Client: The target is a metal ABC transporter ATPase from Caballeronia: MGLGMQIACLGFASPGEVERDAGAELVLLSRTAGDILDCHLTVESYDDESGRRLHRARLDMVTCDLELLPGPGMTDAESRVAIHRAFEHAEHVLRERGSGR

The starting nanobody, numbered sequentially along its chain, is: QVQLVESGGGLVQAGGSLRLSCAASGRTSSIYAVGWFRQAPGKEREIVGAIVWLTGKAYYADSVRGRVTISRDYAQNTVYLQMNSLKPEDTAVYYCAAGVIDWYSTSSARKDYDYWGQGTQVTVSS

A model of the two together, with the target as the first chain:
């Protein structure tokens, strides 16, 4: 396993909590990450107009040929859920690239 | 939309150094990455390296590894390409390009760079 992960935490996001929530997801992603050099997880936690705390997670990947595979932002009231959805999308992207699914 | 303007190109002696700038404007909050490319006469455009916008992590092609550094000034929406130990083979037009968020694409990697600058000429004399 050589897949690295860079984490950017914005707003109220806690690096320790984000790293914990992302750890298991990275293991699963690594099973499908053939030609991926590195991953970049960005998590922003912020209060919306009504004061409700929201979390937005995005996972971008870099291939060994330096192609950038962007991920969409996934928003949820729970950080873990936003992160899971970002990784789930990345896994889908990798399956489509590798299998033509 | 995003506009990109390169600057800093010019004539430099072999072994010299040059720093290129790429100023981004417009809807810069949508940028996820900036890449530097170059195209020498008669050759296909090739990637030099890329930087992921929010993490600041940079990646480099093997042909320039160890001789270039990509950095960004997040507050100024500017990306830099520092080139050292320049060789005549580095002579090319250098382009910056920005990839923006593509919410629904599962195959956008080859088209991640949606906006391109006009290019800046770098000429390295022997």
């Amino acid at each position: 396993m050589g897949l690295g992960m860079q984490i950017a935490c914005l707003g109220f996001a806690s690096p320790g909590e984000v790293e914990r929530d992302a750890g298991a997801e990275l293991v699963l992603l690594s099973r499908t990450a053939g030609d991926i050099l590195d991953c970049h997880l960005t998590v922003e936690s912020y209060d919306d107009e009504s004061g409700r705390r929201l979390h937005r997670a995005r996972l971008d990947m870099v291939t060994c040929d330096l192609e950038l595979l962007p991920g969409p932002g996934m928003t949820d009231a729970e950080s873990r859920v936003a992160i899971h959805r970002a990784f789930e999308h990345a896994e889908h992207v990798l399956r489509e690239r590798g299998s033509g699914r | 939309q995003v506009q990109l303007v390169e600057s800093g190109g010019g004539l430099v002696q072999a072994g010299g150094s040059l720093r290129l700038s790429c100023a981004a404007s417009g809807r810069t909050s949508s940028i996820y990455a900036v890449g530097w490319f170059r195209q020498a006469p008669g050759k296909e455009r090739e990637i030099v390296g890329a930087i992921v916008w929010l993490t600041g992590k940079a990646y480099y092609a093997d042909s320039v590894r160890g001789r270039v550094t990509i950095s960004r000034d997040y507050a100024q929406n500017t990306v830099y390409l520092q080139m050292n130990s320049l060789k005549p083979e580095d002579t090319a037009v250098y382009y910056c390009a920005a990839g923006v968020i593509d919410w629904y694409s599962t195959s956008s990697a080859r088209k991640d760079y949606d906006y391109w600058g006009q290019g800046t000429q770098v000429t390295v004399s022997s």

Consultant: Every structure and binding effect here is computed, not measured.

Client: Take Tyr32→Lys/Tyr113→Trp. Both binder tyrosines rest on the target's Leu68, and Tyr32 also meets Pro70. True or false: binding changes very little.

Consultant: False; predicted binding deteriorates sharply, and no reliable complex emerges. Lysine may suit that nonpolar patch poorly, or tryptophan may crowd it. The starting design remains the current lead.

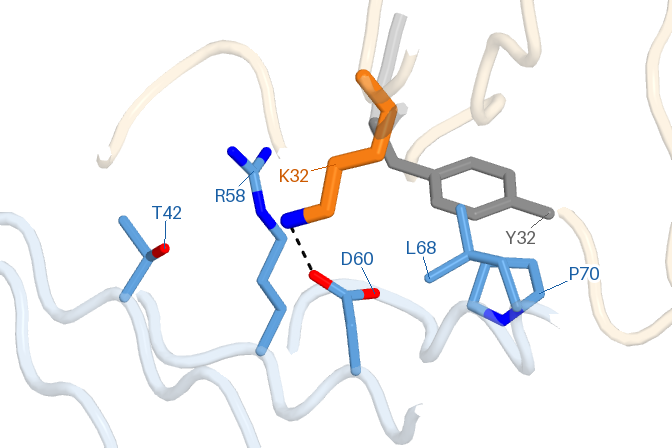
Tyr32→Lys near target Asp60, Leu68 and Pro70, with the old side chain gray, the new one orange and target residues blue. Throughout, dashed lines are the polar contacts of just the one model drawn; only those that persist from model to model count as bonds in the text.

Client: Would Tyr32→Asn/Trp103→Val/Ser108→Tyr hurt the binder's grip? Besides Tyr32's contacts, Trp103 in CDR3 lies against target Gly73, and Ser108 grazes Pro70.

Consultant: Yes, it is predicted to weaken binding greatly, leaving the pose uncertain. Losing two aromatic rings plausibly costs packing surface, though the added tyrosine could also interfere.

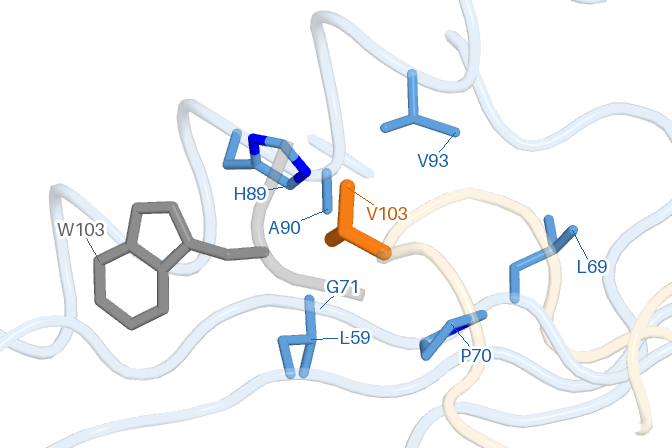
Trp103→Val with target Leu69, Pro70, His89 and Val93.

Client: Suppose someone swaps in Val52→Asn/Ser108→Val/Tyr113→Asp. Val52 in CDR2 contacts target His40, while the other two meet Pro70 and Leu68, respectively. Is that an upgrade?

Consultant: No, a large predicted downgrade, without a dependable pose. Asparagine and aspartate put polar groups where hydrophobic surfaces sat, which may be costly to bury.

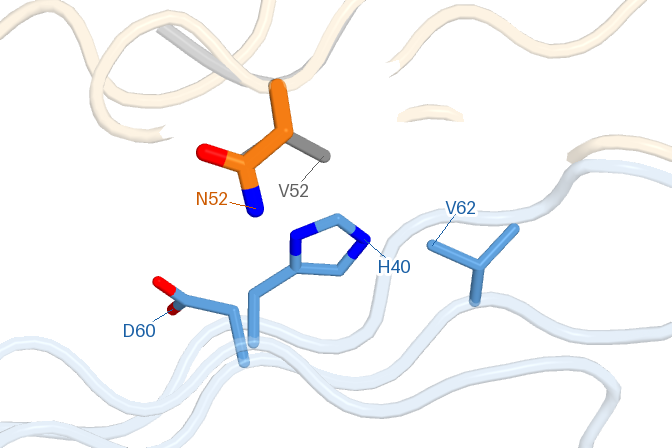
Val52→Asn with target His40, Asp60 and Val62.

Client: Rank Ala33→Met/Leu54→Gln/Lys57→Asn against the current lead. Ala33 touches target Leu68, Leu54 touches Thr42, and Lys57 lies along Gln6 and His40.

Consultant: The current lead is predicted to bind more strongly. The candidate has no clear placement, so the cause is open, though a more polar 54 and shorter 57 might loosen CDR2.

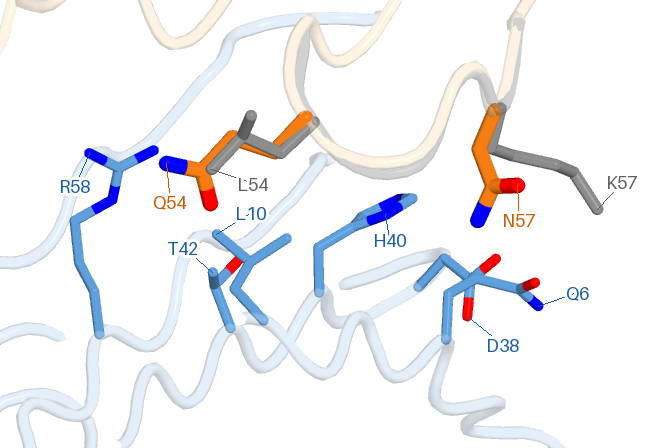
Leu54→Gln/Lys57→Asn with target Gln6, His40 and Thr42.

Client: Thr106 in CDR3 makes no consistent target contact. Is the Thr106→Phe candidate a stronger binder or a weaker one?

Consultant: A weaker one, by prediction, with an unresolved pose. The contacts don't explain it; perhaps the bulky ring disturbs the loop.

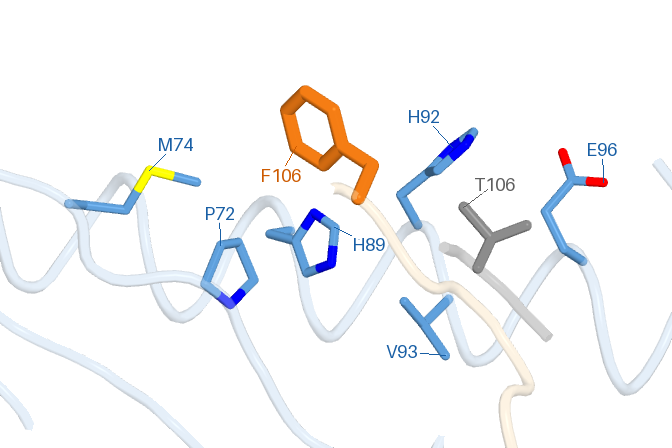
Thr106→Phe with target Pro72, Met74, His89 and Val93.

Client: Predict the outcome of Val52→Gln/Trp103→Lys/Tyr113→Leu on complex formation. The original residues meet target His40, Gly73 and Leu68, respectively.

Consultant: It is predicted to be disfavoured, and no trustworthy pose results. Three packing residues change together, two becoming polar or charged, so none can be singled out.

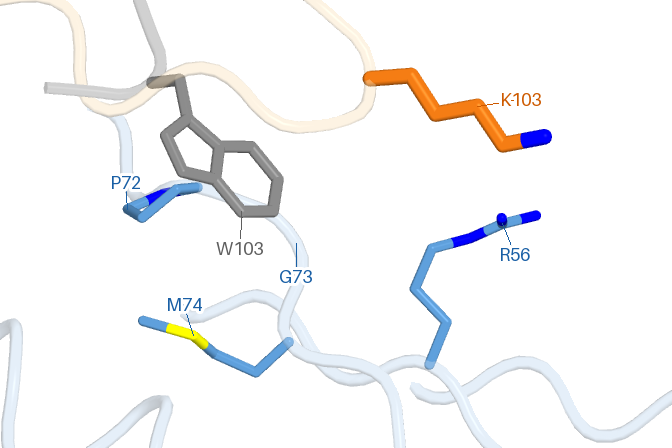
Trp103→Lys with target Arg56, Pro72 and Gly73.

Client: Neither Gly99 nor Asp112 in CDR3 touches the target steadily. True or false: Gly99→Leu/Asp112→Glu changes binding very little.

Consultant: False; predicted binding improves, and this becomes the current lead. Leu99 settles against target Leu68, which Ala33 and Tyr113 release, while Glu112 stays disengaged. Binder Tyr32 gains a hydrogen bond to Asp60, and Leu54 reaches Ala8 and Leu10. The hydrophobic leucine pairing is the likelier cause, although neither substitution is tested alone.

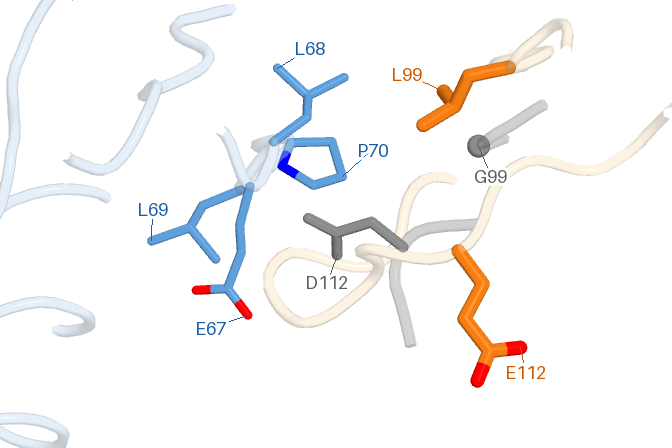
Gly99→Leu/Asp112→Glu with target Glu67, Leu68, Leu69 and Pro70.

Client: Val52 still leans on target His40. Would Val52→Ser hurt the grip?

Consultant: Yes, predicted binding weakens greatly, and the pose becomes unreliable. This single substitution suggests that the histidine needs a nonpolar neighbour, consistent with the asparagine and glutamine candidates.

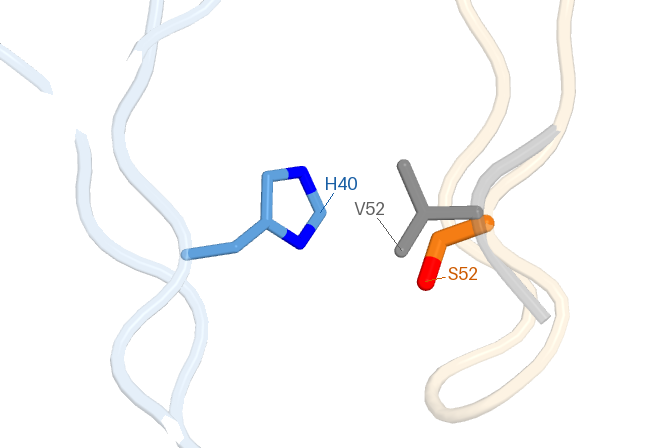
Val52→Ser beside target His40.

Client: Suppose Leu54→Ile goes in, where leucine covers target Ala8 and Leu10. An upgrade?

Consultant: No, more of a wash in the predictions, so Leu54 stays. Isoleucine keeps both contacts, suggesting this hydrophobic spot accepts either branching pattern.

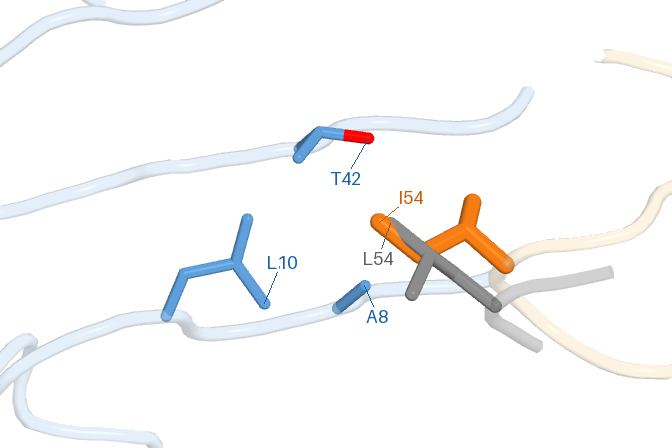
Leu54→Ile with target Ala8, Leu10 and Thr42.

Client: Rank Val52→Ile/Ser108→Ala against the current lead. Val52 meets target His40, and Ser108 only brushes Pro70, His89 and Val93.

Consultant: Their predicted binding looks equivalent, and the lead is unchanged. Ile52 retains His40 and adds Leu68, while Ala108 has no lasting contact. Isoleucine probably preserves the nonpolar support that serine cannot give.

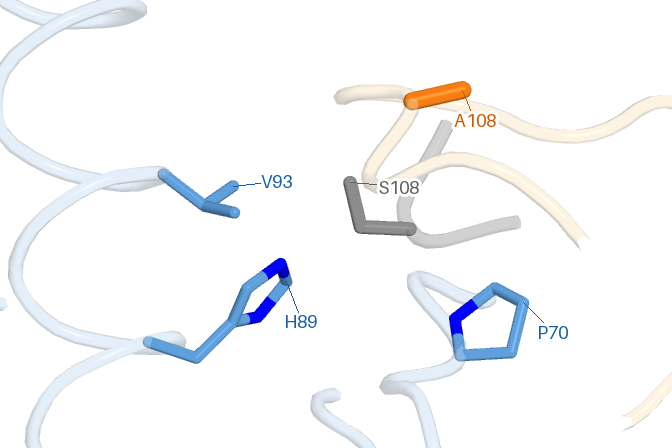
Ser108→Ala with target Pro70, His89 and Val93.

Client: With Ser108 skimming those same three residues, does Ser108→Phe make a stronger or a weaker binder?

Consultant: Neither; it is modelled to bind equivalently, so serine stays. The ring nestles against target Gly71, Pro72, His89 and Val93, but binder Leu54 loses Ala8. That loss may offset the gain, or this edge may contribute little.

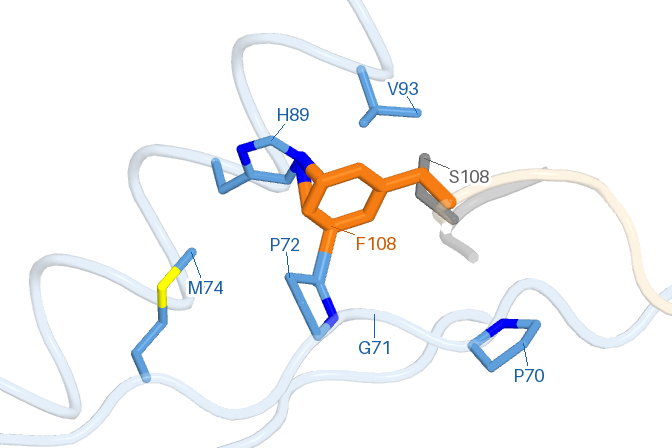
Ser108→Phe with target Gly71, Pro72, His89 and Val93.

Client: Predict the effect of Tyr59→Phe on complex formation. This CDR2 tyrosine contacts target Leu37, Asp38, His40, Val62 and Leu66, hydrogen-bonding to Asp38 and His40.

Consultant: It is predicted to be strongly disfavoured, with no convincing pose. Only the hydroxyl is removed, so its hydrogen bonds probably anchor the binder in a way the ring alone cannot.

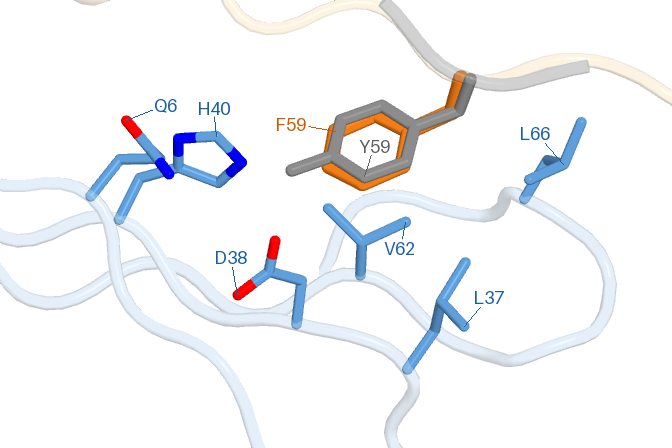
Tyr59→Phe with target Leu37, Asp38, His40, Val62 and Leu66.

Client: Asp102 grazes target Arg58, and Trp103 now lies against Thr42, Arg56 and Arg58. True or false: Asp102→Tyr/Trp103→Leu changes binding very little.

Consultant: False; predicted binding deteriorates. Neither replacement holds a target contact, and binder Leu54 slips off Leu10. Leucine probably cannot match tryptophan's broad face against the arginines, though removing a negative charge near Arg58 may also matter.

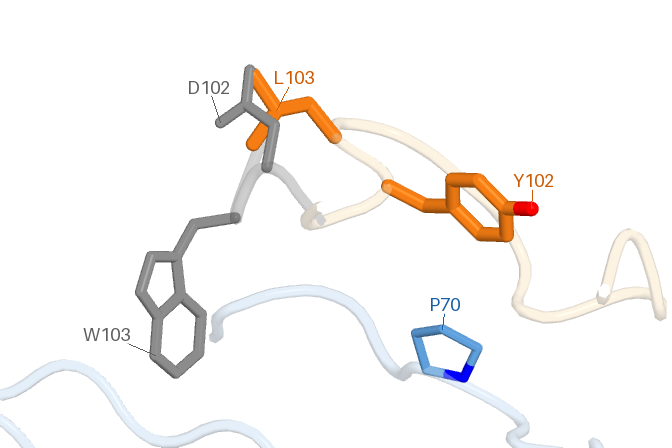
Asp102→Tyr/Trp103→Leu with target Pro70.

Client: Ala33 in CDR1 currently has no steady target partner. Would Ala33→Tyr hurt the grip?

Consultant: No, it is predicted to improve it, and Tyr33 joins the current lead. It rests on target Leu68 and hydrogen-bonds to the Leu66 backbone. That combination of reach, ring and hydroxyl apparently outweighs the loss of binder Thr55's packing on Gln6 and Tyr59's on His40.

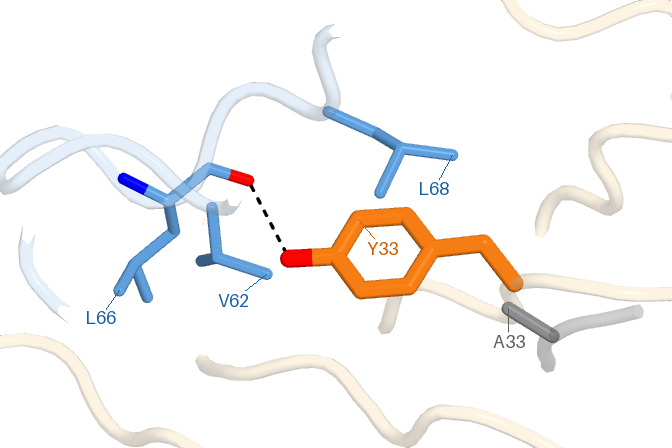
Ala33→Tyr with target Val62, Leu66 and Leu68.

Client: Suppose someone introduces Ile101→Pro/Trp103→Arg/Ala109→Pro. Ile101 sits on target Pro70, Ala109 brushes it, and Trp103 contacts Thr42 and Arg58. An upgrade?

Consultant: No, a predicted downgrade. Pro101 keeps Pro70 and Pro109 meets Leu69 and Val93, but Arg103 lands near target Arg56. Repulsion and the missing ring are plausible causes.

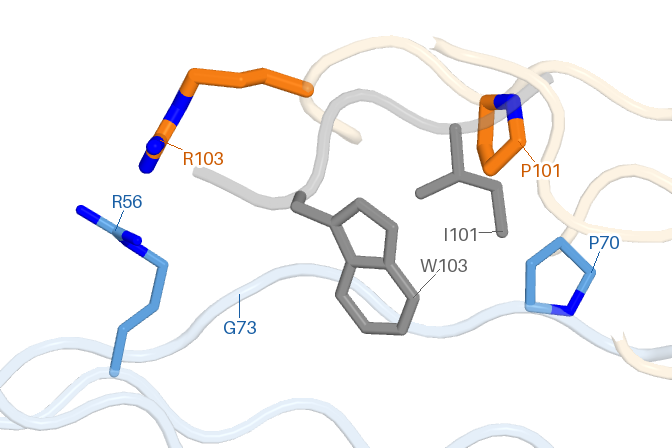
Ile101→Pro/Trp103→Arg with target Arg56, Pro70 and Gly73.

Client: Rank Trp103→Arg/Lys111→Arg against the current lead. Trp103 has those same partners, and Lys111 lightly touches target Leu68 and Pro70.

Consultant: The current lead is predicted to bind more strongly. Arg103 makes a backbone hydrogen bond with target Arg56, and Arg111 forms a salt bridge with Glu67. These apparently fail to make up for the tryptophan's packing.

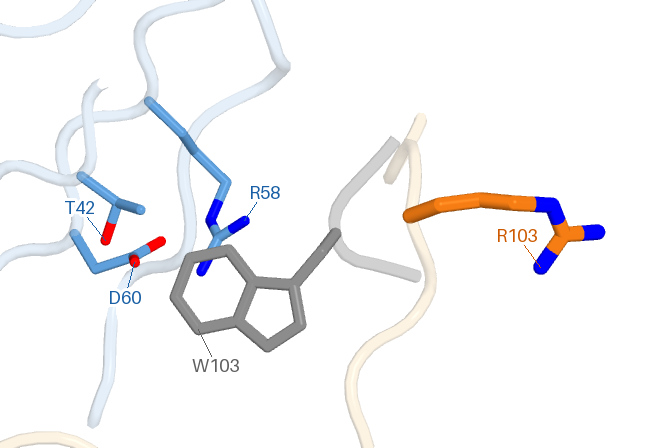
Trp103→Arg with target Thr42, Arg58 and Asp60.

Client: Is Ile101→Pro/Ala109→Pro/Lys111→Arg a stronger binder than the current lead, or a weaker one? All three original residues meet target Pro70, the latter two lightly, and Lys111 also grazes Leu68.

Consultant: A stronger one, by prediction, and it becomes the current lead. Pro101 holds Pro70, Pro109 spans Pro70, Gly71 and Pro72, and Arg111 lies along Leu69 and Pro70, despite the like charge of target Arg97 nearby. Binder Trp103 gains packing and a hydrogen bond with Asp60, and Tyr104 hydrogen-bonds to Arg58.

The prolines may stiffen CDR3 in a suitable shape, but no substitution earns individual credit. All three appear in the two preceding candidates, which points to Trp103→Arg as the likely liability there.

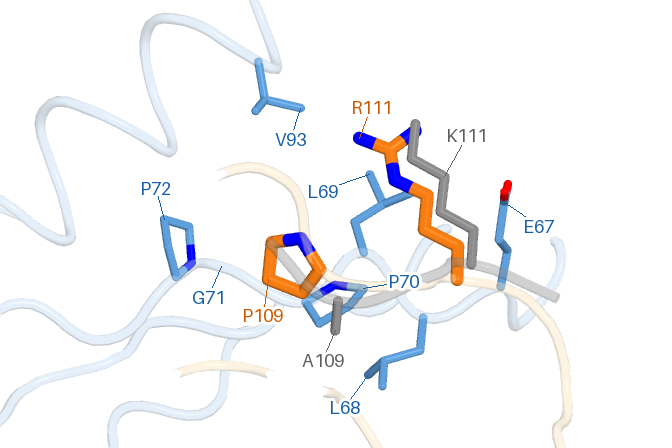
Ala109→Pro/Lys111→Arg with target Leu69, Pro70, Gly71 and Pro72.

Client: Which design is best overall?

Consultant: That one, carrying Ala33→Tyr/Gly99→Leu/Ile101→Pro/Ala109→Pro/Lys111→Arg/Asp112→Glu. It has a confidently modelled interface and is predicted to bind far better than the start.

Its sequence is: QVQLVESGGGLVQAGGSLRLSCAASGRTSSIYYVGWFRQAPGKEREIVGAIVWLTGKAYYADSVRGRVTISRDYAQNTVYLQMNSLKPEDTAVYYCAALVPDWYSTSSPRREYDYWGQGTQVTVSS

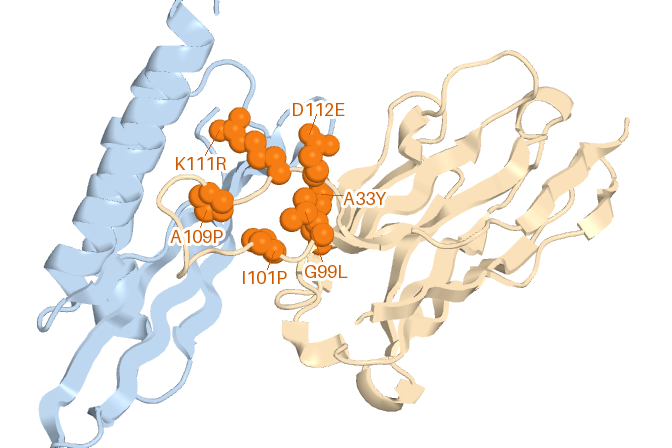
The whole final complex, with the target pale blue, the binder pale orange and side chains that differ from the start as orange spheres.

Client: What does this target want from a binder?

Consultant: The predictions favor hydrophobic cover for the target's strands, secured by hydrogen bonds. Around target Asp38 and His40, they favor binder Tyr59 with its hydroxyl, and valine or isoleucine at 52. Leucine or isoleucine at 54 suits Ala8. Target Leu68 is best covered by binder Tyr32, Tyr33 and Leu99, with the tyrosines also bonding to Asp60 and the Leu66 backbone.

In CDR3, they favor Trp103 against target Arg58 and Asp60, and the combination of Pro101, Pro109 and Arg111 along Leu69 through Pro72.

They argue against polar residues at 52, phenylalanine at 59 or 106, and smaller or positively charged replacements for Trp103, although those always come with other substitutions. Extra contacts alone are not enough: a ring at 108 adds packing without improving predicted binding.